Q: The target is ribosome maturation factor RimM from Bacteroidota: MDNNYINIGKIVSVHALNGEVIIKHALGKKTIFKEGDVIFVEQVKGAYLPHFVTSSKAKTEEETILQFDDIDSREKALKFIKKQVWLTEEDFAKYAAKNSPIALIGFTLLNEGEKLGIIDEVIEQPHQVLLTIKINGKEALIPLHEETLDNIDRKKKEVHVTLPDGLLEIYLE

The starting design is a 65-residue minibinder: MTLEEVQAKRKALIAKAQPQFQRAYEELERTGDEEAYTREIARAYNMHKPEMAEARQLEAEARRQ

Structure prediction before any mutation:
Amino acid sequence: MDNNYINIGKIVSVHALNGEVIIKHALGKKTIFKEGDVIFVEQVKGAYLPHFVTSSKAKTEEETILQFDDIDSREKALKFIKKQVWLTEEDFAKYAAKNSPIALIGFTLLNEGEKLGIIDEVIEQPHQVLLTIKINGKEALIPLHEETLDNIDRKKKEVHVTLPDGLLEIYLE
Amino acid sequence: MTLEEVQAKRKALIAKAQPQFQRAYEELERTGDEEAYTREIARAYNMHKPEMAEARQLEAEARRQ
Repeated sequence: MDNNYINIGKIVSVHALNGEVIIKHALGKKTIFKEGDVIFVEQVKGAYLPHFVTSSKAKTEEETILQFDDIDSREKALKFIKKQVWLTEEDFAKYAAKNSPIALIGFTLLNEGEKLGIIDEVIEQPHQVLLTIKINGKEALIPLHEETLDNIDRKKKEVHVTLPDGLLEIYLE
Repeated sequence: MTLEEVQAKRKALIAKAQPQFQRAYEELERTGDEEAYTREIARAYNMHKPEMAEARQLEAEARRQ
């Protein structure tokens, strides 16, 4: 019954005078949505409101300009800045680049061969990628770092790491 | 169907679905019932999807003509 949603980024600015917005996204490629596609905007935490795309232009590999059907003025668009944007799992699969860090969502994270959890989100920052998993009901932020990464097995959907001693202790309490 | 007719069909589908989404959100604001909201959004979205898929197929056919 419930749809699964994947966070792909957020609205970072408005564009032009007719209510276009710019999303910064982690889809990993220049992305143009089709007219009639639905993007879910998190109006408040946990409440995703669908919006129809009426036009779309790619700006960069990380930014896409969008016009939503019900957002037709700069004043309305300004209210959307900083809001998170989500796709259904089905639509996410259509748009995400296979080699991007966001494609690791759903993979199993293993530390020294032992399963830590399933990757729920991928957070891309200027100097690092963070993977989120749940350990004992708590959200854990695990750096994806060259020095700790052992292997990414895309066939088995596994990410193998060797984490520094003590990193996990704060999540095991 | 002509391309213009398919585009009108797509706009009509959006006009049909958008008020359902908005009404669900207004009800969430009134009641605070997040589970009911999630169910209603999923219901309305899943009813809309096959109609939009049909409109896109008709658009592809119109562009080939």

Where do they meet?

A: Two binder helices lie across the target's strands and neighbouring loops. The target offers a hydrophobic patch, including Val38, Phe40, Leu49, Pro50 and Phe52, bordered by acidic Glu35, Asp37, Asp69, Asp70 and Glu90. All structures and binding outcomes here are computed predictions, and none has been measured.

Q: What happens with proline in place of the binder's Arg56?

A: Arg56, in the second helix, forms a salt bridge with target Asp37 and a hydrogen bond to the backbone of Glu35, though it sits near positively charged Lys34. The mutant ranks far worse than the start, our baseline, and has no reliable placement. Proline removes the charge and probably distorts the helix.

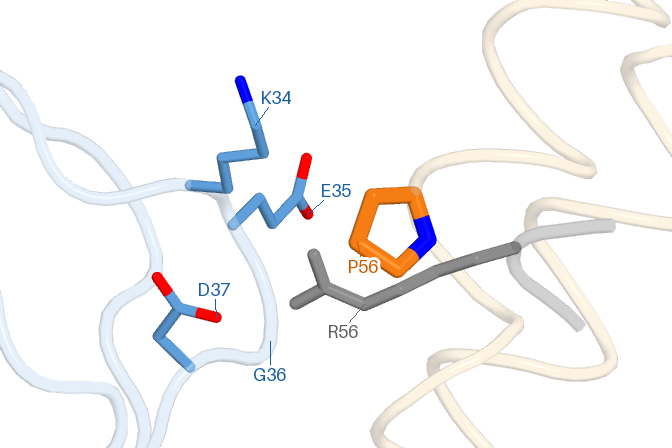
Proline (orange) in place of binder Arg56 (gray), with target Lys34, Glu35, Gly36 and Asp37 (blue). Throughout, dashed lines are the polar contacts of just the one model drawn; the text counts only contacts that most of the models share.

Q: And arginine in place of Gln18, with leucine in place of Asn46?

A: Binder Gln18 rests against target Phe52 and hydrogen-bonds to Asp70, while Asn46 only grazes target Met1 and Asn3. The pair is predicted to bind far worse. The binder's position becomes uncertain, and neither mutation can be blamed separately.

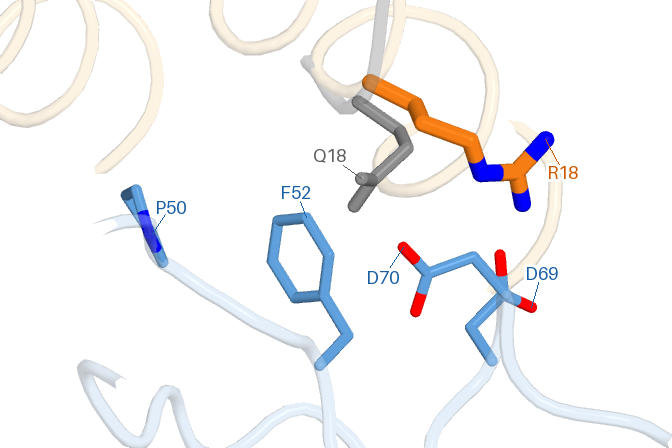
Arginine in place of Gln18, overlaid on the baseline pose, with target Pro50, Phe52, Asp69 and Asp70.

Q: What about tyrosine in place of Ile14 and glutamate in place of Gln18?

A: Ile14, a turn from Gln18 on the first helix, lies against target Phe52 and Asp69. The modelled interface deteriorates sharply, leaving no dependable pose. Glutamate may be repelled by target Asp69 and Asp70, although this mutant does not isolate it.

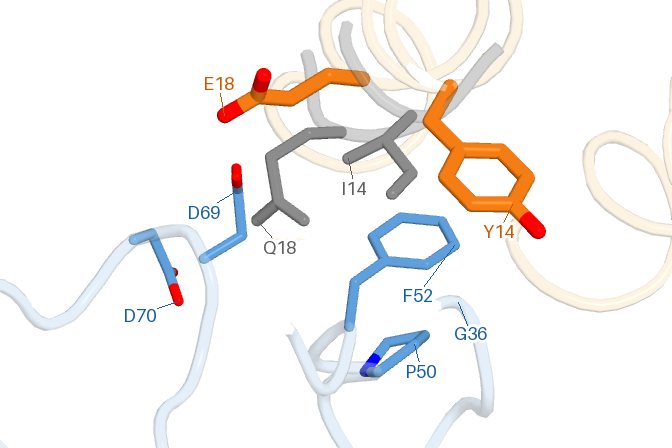
Tyrosine and glutamate in place of Ile14 and Gln18, overlaid on the baseline pose, with target Phe52, Asp69 and Asp70.

Q: How does arginine in place of Ile14 fare?

A: Here a long, charged side chain replaces the hydrophobic one beside target Phe52 and Asp69. It is predicted to bind better and becomes the baseline. Arg14 keeps both contacts and adds salt bridges to target Glu35 and Asp69, so it probably suits the boundary between oily and acidic surface. Binder Gln18 switches its hydrogen bond from target Asp70 to the backbone of Pro50, and binder Tyr25 loses contact with target Leu49.

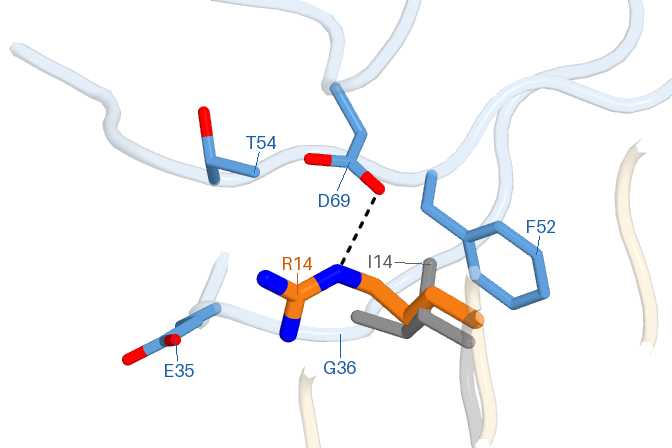
Arginine in place of Ile14, with target Glu35, Phe52 and Asp69.

Q: From there, what about lysine in place of Gln18 and methionine in place of Tyr25?

A: Gln18 makes that backbone bond, and Tyr25 leans on target Gln43. The modelled interaction gets much weaker, with no clear binding arrangement. Losing either contact could contribute.

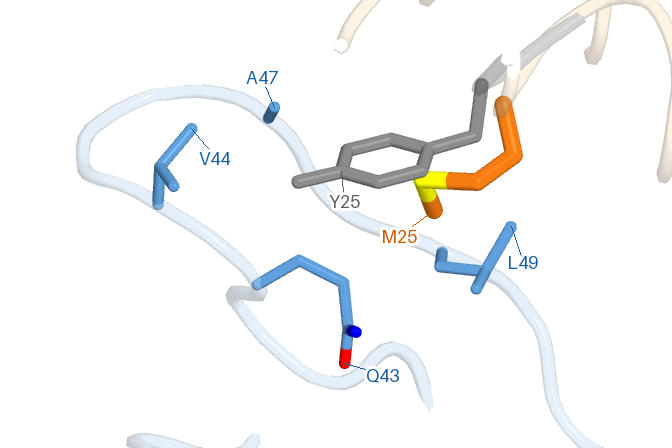
Methionine in place of Tyr25, overlaid on the baseline pose, with target Gln43, Val44, Ala47 and Leu49.

Q: What does tyrosine in place of Asn46 do?

A: Asn46 only brushes target Met1 and Asn3. The mutant ranks far worse and sits differently, with Tyr46 just reaching target Glu147. The faint original contacts do not explain so large a loss.

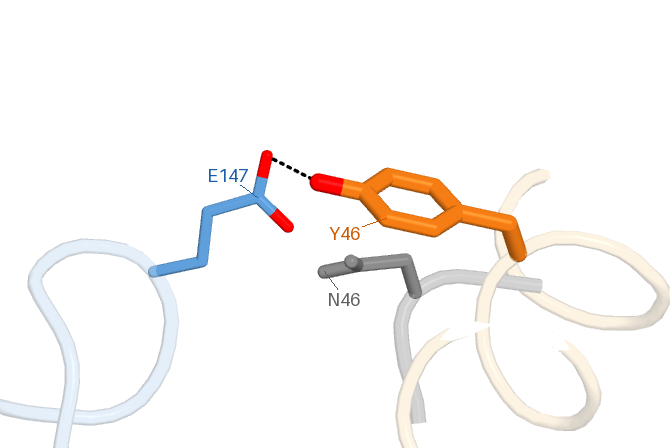
Tyrosine in place of Asn46, with the baseline binder overlaid on the new pose near target Glu147.

Q: And tyrosine in place of Gln22?

A: Gln22, on the first helix, scarcely reaches target Leu49. The modelled interface improves greatly, making this the baseline, with Arg14 retained. Tyr22 lies against target Leu49 and Asp70 and hydrogen-bonds to the latter. Its ring likely covers hydrophobic surface while its hydroxyl suits the acidic edge. Elsewhere, binder Thr38 meets target Met1, and binder Arg10 loses its salt bridge to target Glu35.

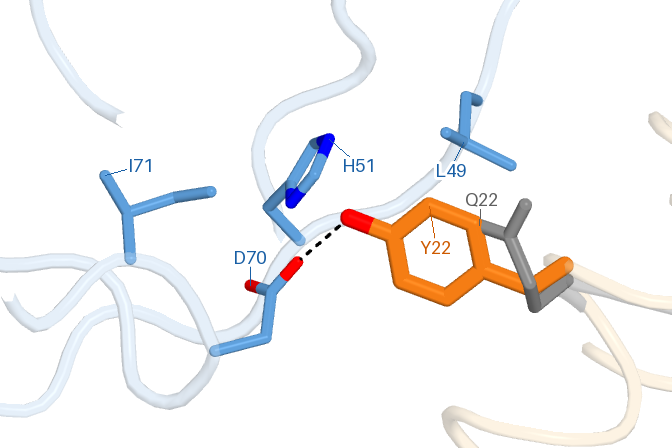
Tyrosine in place of Gln22, with target Leu49, His51, Asp70 and Ile71.

Q: What follows from tyrosine in place of Arg14, plus leucine in place of Glu34?

A: Arg14 pairs with target Glu35 and Asp69 and touches Phe52; binder Glu34, on the second helix, has no consistent partner. The combination is predicted to strengthen binding, and both mutations join Tyr22 in the baseline. Tyr14 gives up the salt bridges but stays against Phe52 and Asp69 and hydrogen-bonds to the backbone of target Gly36. Leu34 adds packing against target Gly46 and Ala47. Either could supply the gain. Tyr14's acceptance here also hints that Glu18 is the trouble in the earlier pairing.

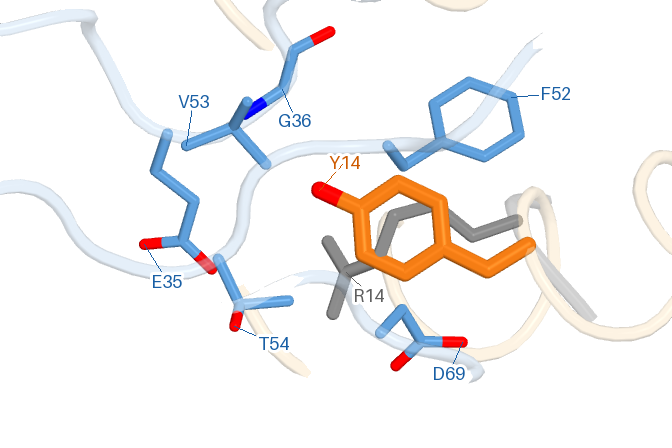
Tyrosine in place of Arg14, with target Glu35, Gly36, Phe52 and Asp69.

Q: How about histidine in place of Lys49?

A: Lys49, on the second helix, forms a salt bridge with target Glu90. This mutant is predicted to bind far worse. Histidine hardly reaches Glu90 and, being shorter and mostly neutral, probably cannot replace the charge pair. Binder Arg56 also loses its hydrogen bond to target Glu35.

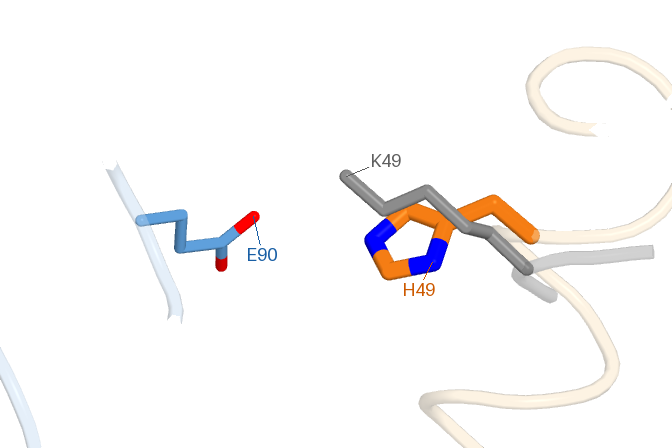
Histidine in place of Lys49, with target Glu90.

Q: And leucine in place of Ala17, together with tyrosine in place of Lys49?

A: Ala17, on the first helix, sits against target Phe52, and Lys49 pairs with Glu90. The mutant ranks far worse and cannot be placed with confidence. Losing the charge is a plausible cause, as with histidine, and leucine might also crowd Phe52.

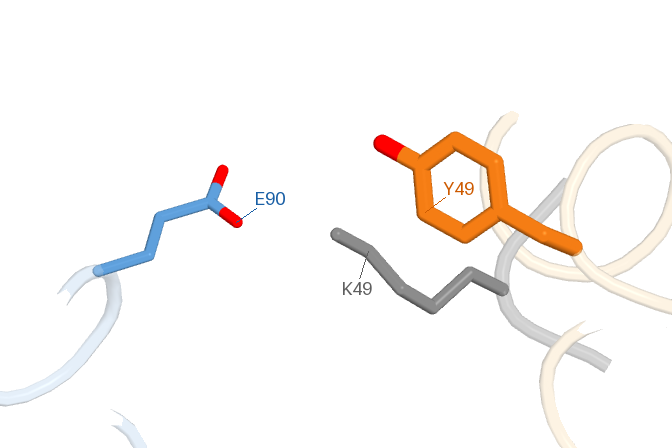
Tyrosine in place of Lys49, overlaid on the baseline pose, with target Glu90.

Q: What about glycine in place of Ala17?

A: That removes the methyl group facing target Phe52, and is predicted to weaken binding. Gly17 makes only marginal contact with the ring, and binder Met52 loses its own packing there. Glycine likely leaves a gap and makes the helix less stable.

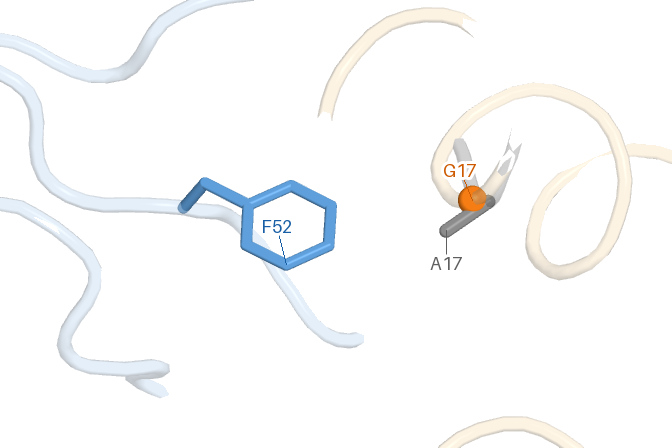
Glycine in place of Ala17, with target Phe52.

Q: Suppose the binder has methionine in place of Gln18 and serine in place of Ala42?

A: Gln18 now bonds to the backbone of target Pro50 and touches Asp70, while Ala42 skims target Met1 and Asn3. The ranking is about the same, so the baseline stays. Met18 settles against target His51 and Phe52; Ser42 touches target Asp2 and hydrogen-bonds to the backbone of Asn3. These gains may offset the lost bonds from Gln18 to Pro50 and from binder Tyr14 to target Gly36.

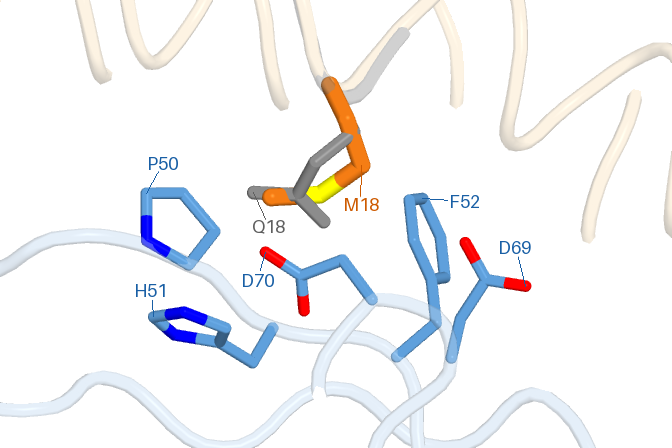
Methionine in place of Gln18, with target Pro50, His51, Phe52 and Asp70.

Q: How does arginine in place of Tyr22 compare?

A: Tyr22 covers target Leu49 and hydrogen-bonds to Asp70. The modelled interaction gets far weaker. Arg22 finds no lasting contact, the binder shifts, and its Tyr14 and Gln18 lose their bonds to the target backbone. A positive charge near Asp70 apparently cannot substitute for the ring's fit.

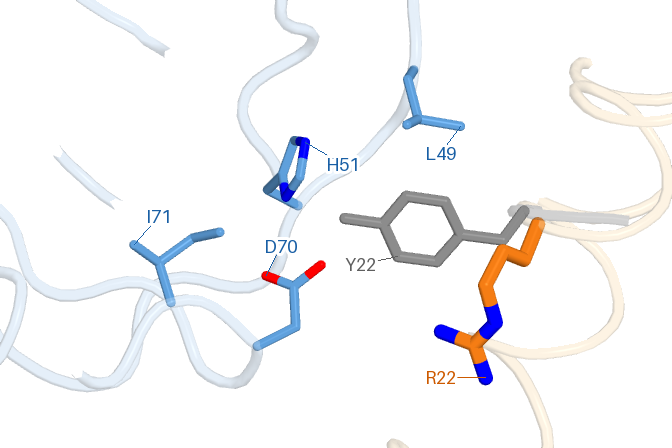
Arginine in place of Tyr22, with target Leu49, His51, Asp70 and Ile71.

Q: What about histidine in place of Leu34 and phenylalanine in place of Tyr45?

A: Leu34 rests on target Gly46 and Ala47, and Tyr45 on target Val38, Phe40 and Thr88. The modelled interface deteriorates. Phe45 keeps the same partners, whereas His34 only skims the target from Val44 to Ala47. That suggests the leucine's packing matters, though the missing tyrosine hydroxyl could too.

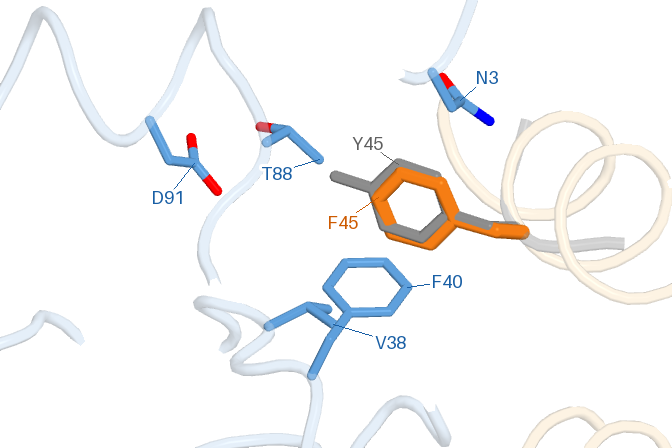
Phenylalanine in place of Tyr45, with target Val38, Phe40 and Thr88.

Q: And asparagine in place of Gln7?

A: Gln7, early in the first helix, has only slight contact with target Glu35. Predicted binding is essentially unchanged, and the baseline stands. Asn7 is just as peripheral, which probably explains why shortening the side chain matters little.

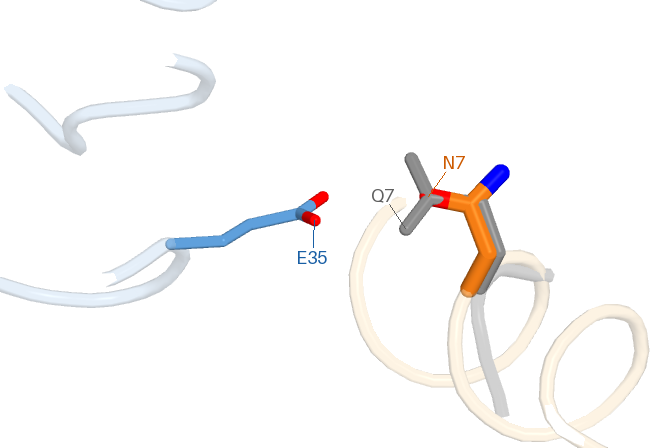
Asparagine in place of Gln7, with target Glu35.

Q: What happens with glutamate in place of Phe21?

A: Phe21, on the first helix, presses against target Pro50 and Phe52. The mutation is predicted to weaken binding greatly. The binder adopts another pose, where Glu21 touches target Leu49, hydrogen-bonds to His51 and lies near the like charge of Asp70. An acid probably suits the hydrophobic patch poorly.

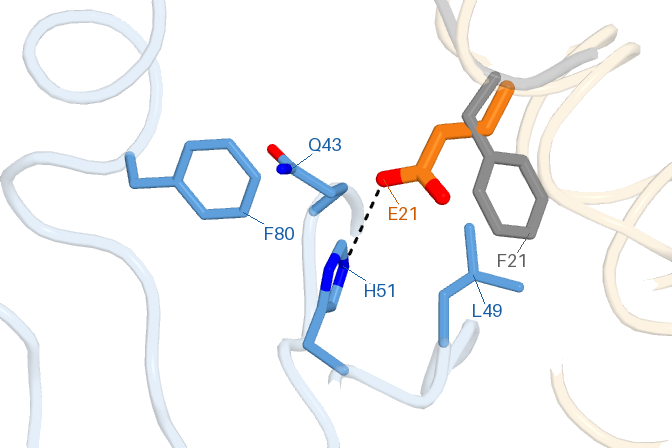
Glutamate in place of Phe21, with the baseline binder overlaid on the new pose near target Gln43, Leu49, His51 and Phe80.

Q: And valine in place of Phe21?

A: This swaps the ring against target Pro50 and Phe52 for a small, branched side chain. It ranks far worse, with no trustworthy pose. Taken with glutamate, that suggests the position needs the ring's size and shape as well as its hydrophobicity.

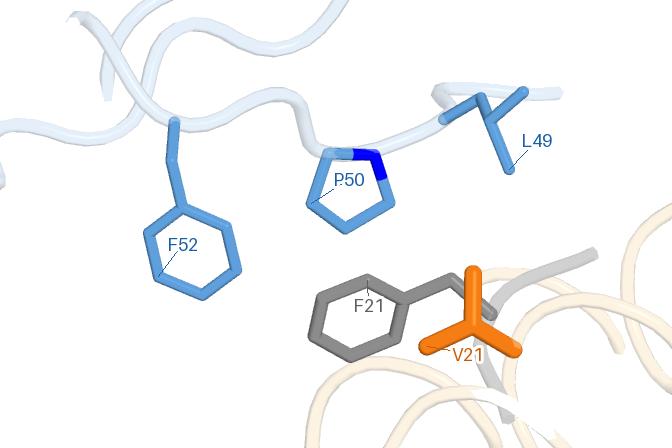
Valine in place of Phe21, overlaid on the baseline pose, with target Leu49, Pro50 and Phe52.

Q: Which design ranks best overall?

A: It is this one: MTLEEVQAKRKALYAKAQPQFYRAYEELERTGDLEAYTREIARAYNMHKPEMAEARQLEAEARRQ

It carries tyrosine in place of Ile14, tyrosine in place of Gln22 and leucine in place of Glu34. It is predicted to bind far better than the start, with a confidently modelled interface.

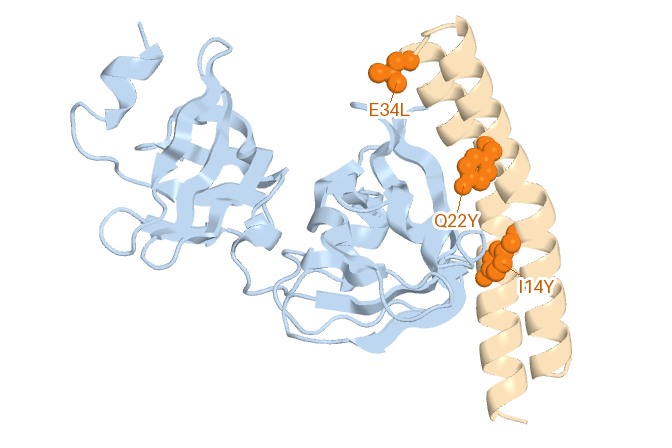
The final complex, with the target pale blue, the binder pale orange and side chains that differ from the start as orange spheres.

Q: What does this target want from a binder?

A: The predictions favor close packing over target Leu49, Pro50 and Phe52, supplied by binder Phe21, a small Ala17 and Tyr22, which also hydrogen-bonds to target Asp70. At binder position 14 they favor a large side chain combining packing with polar bonds: arginine, or tyrosine when accompanied by Leu34. Binder Tyr37, Ile41 and Tyr45 extend the packing, though no mutant tests them individually. At the acidic rim, they favor keeping binder Lys49 and Arg56 opposite target Glu90 and Asp37.

They disfavor losing the binder's rings at 21 or 22 or its charge at 49, and placing proline at 56, glycine at 17 or tyrosine at 46. Charged residues at 18 also look risky, although that evidence comes only from paired mutations; neutral glutamine, or methionine alongside Ser42, is the better-supported choice.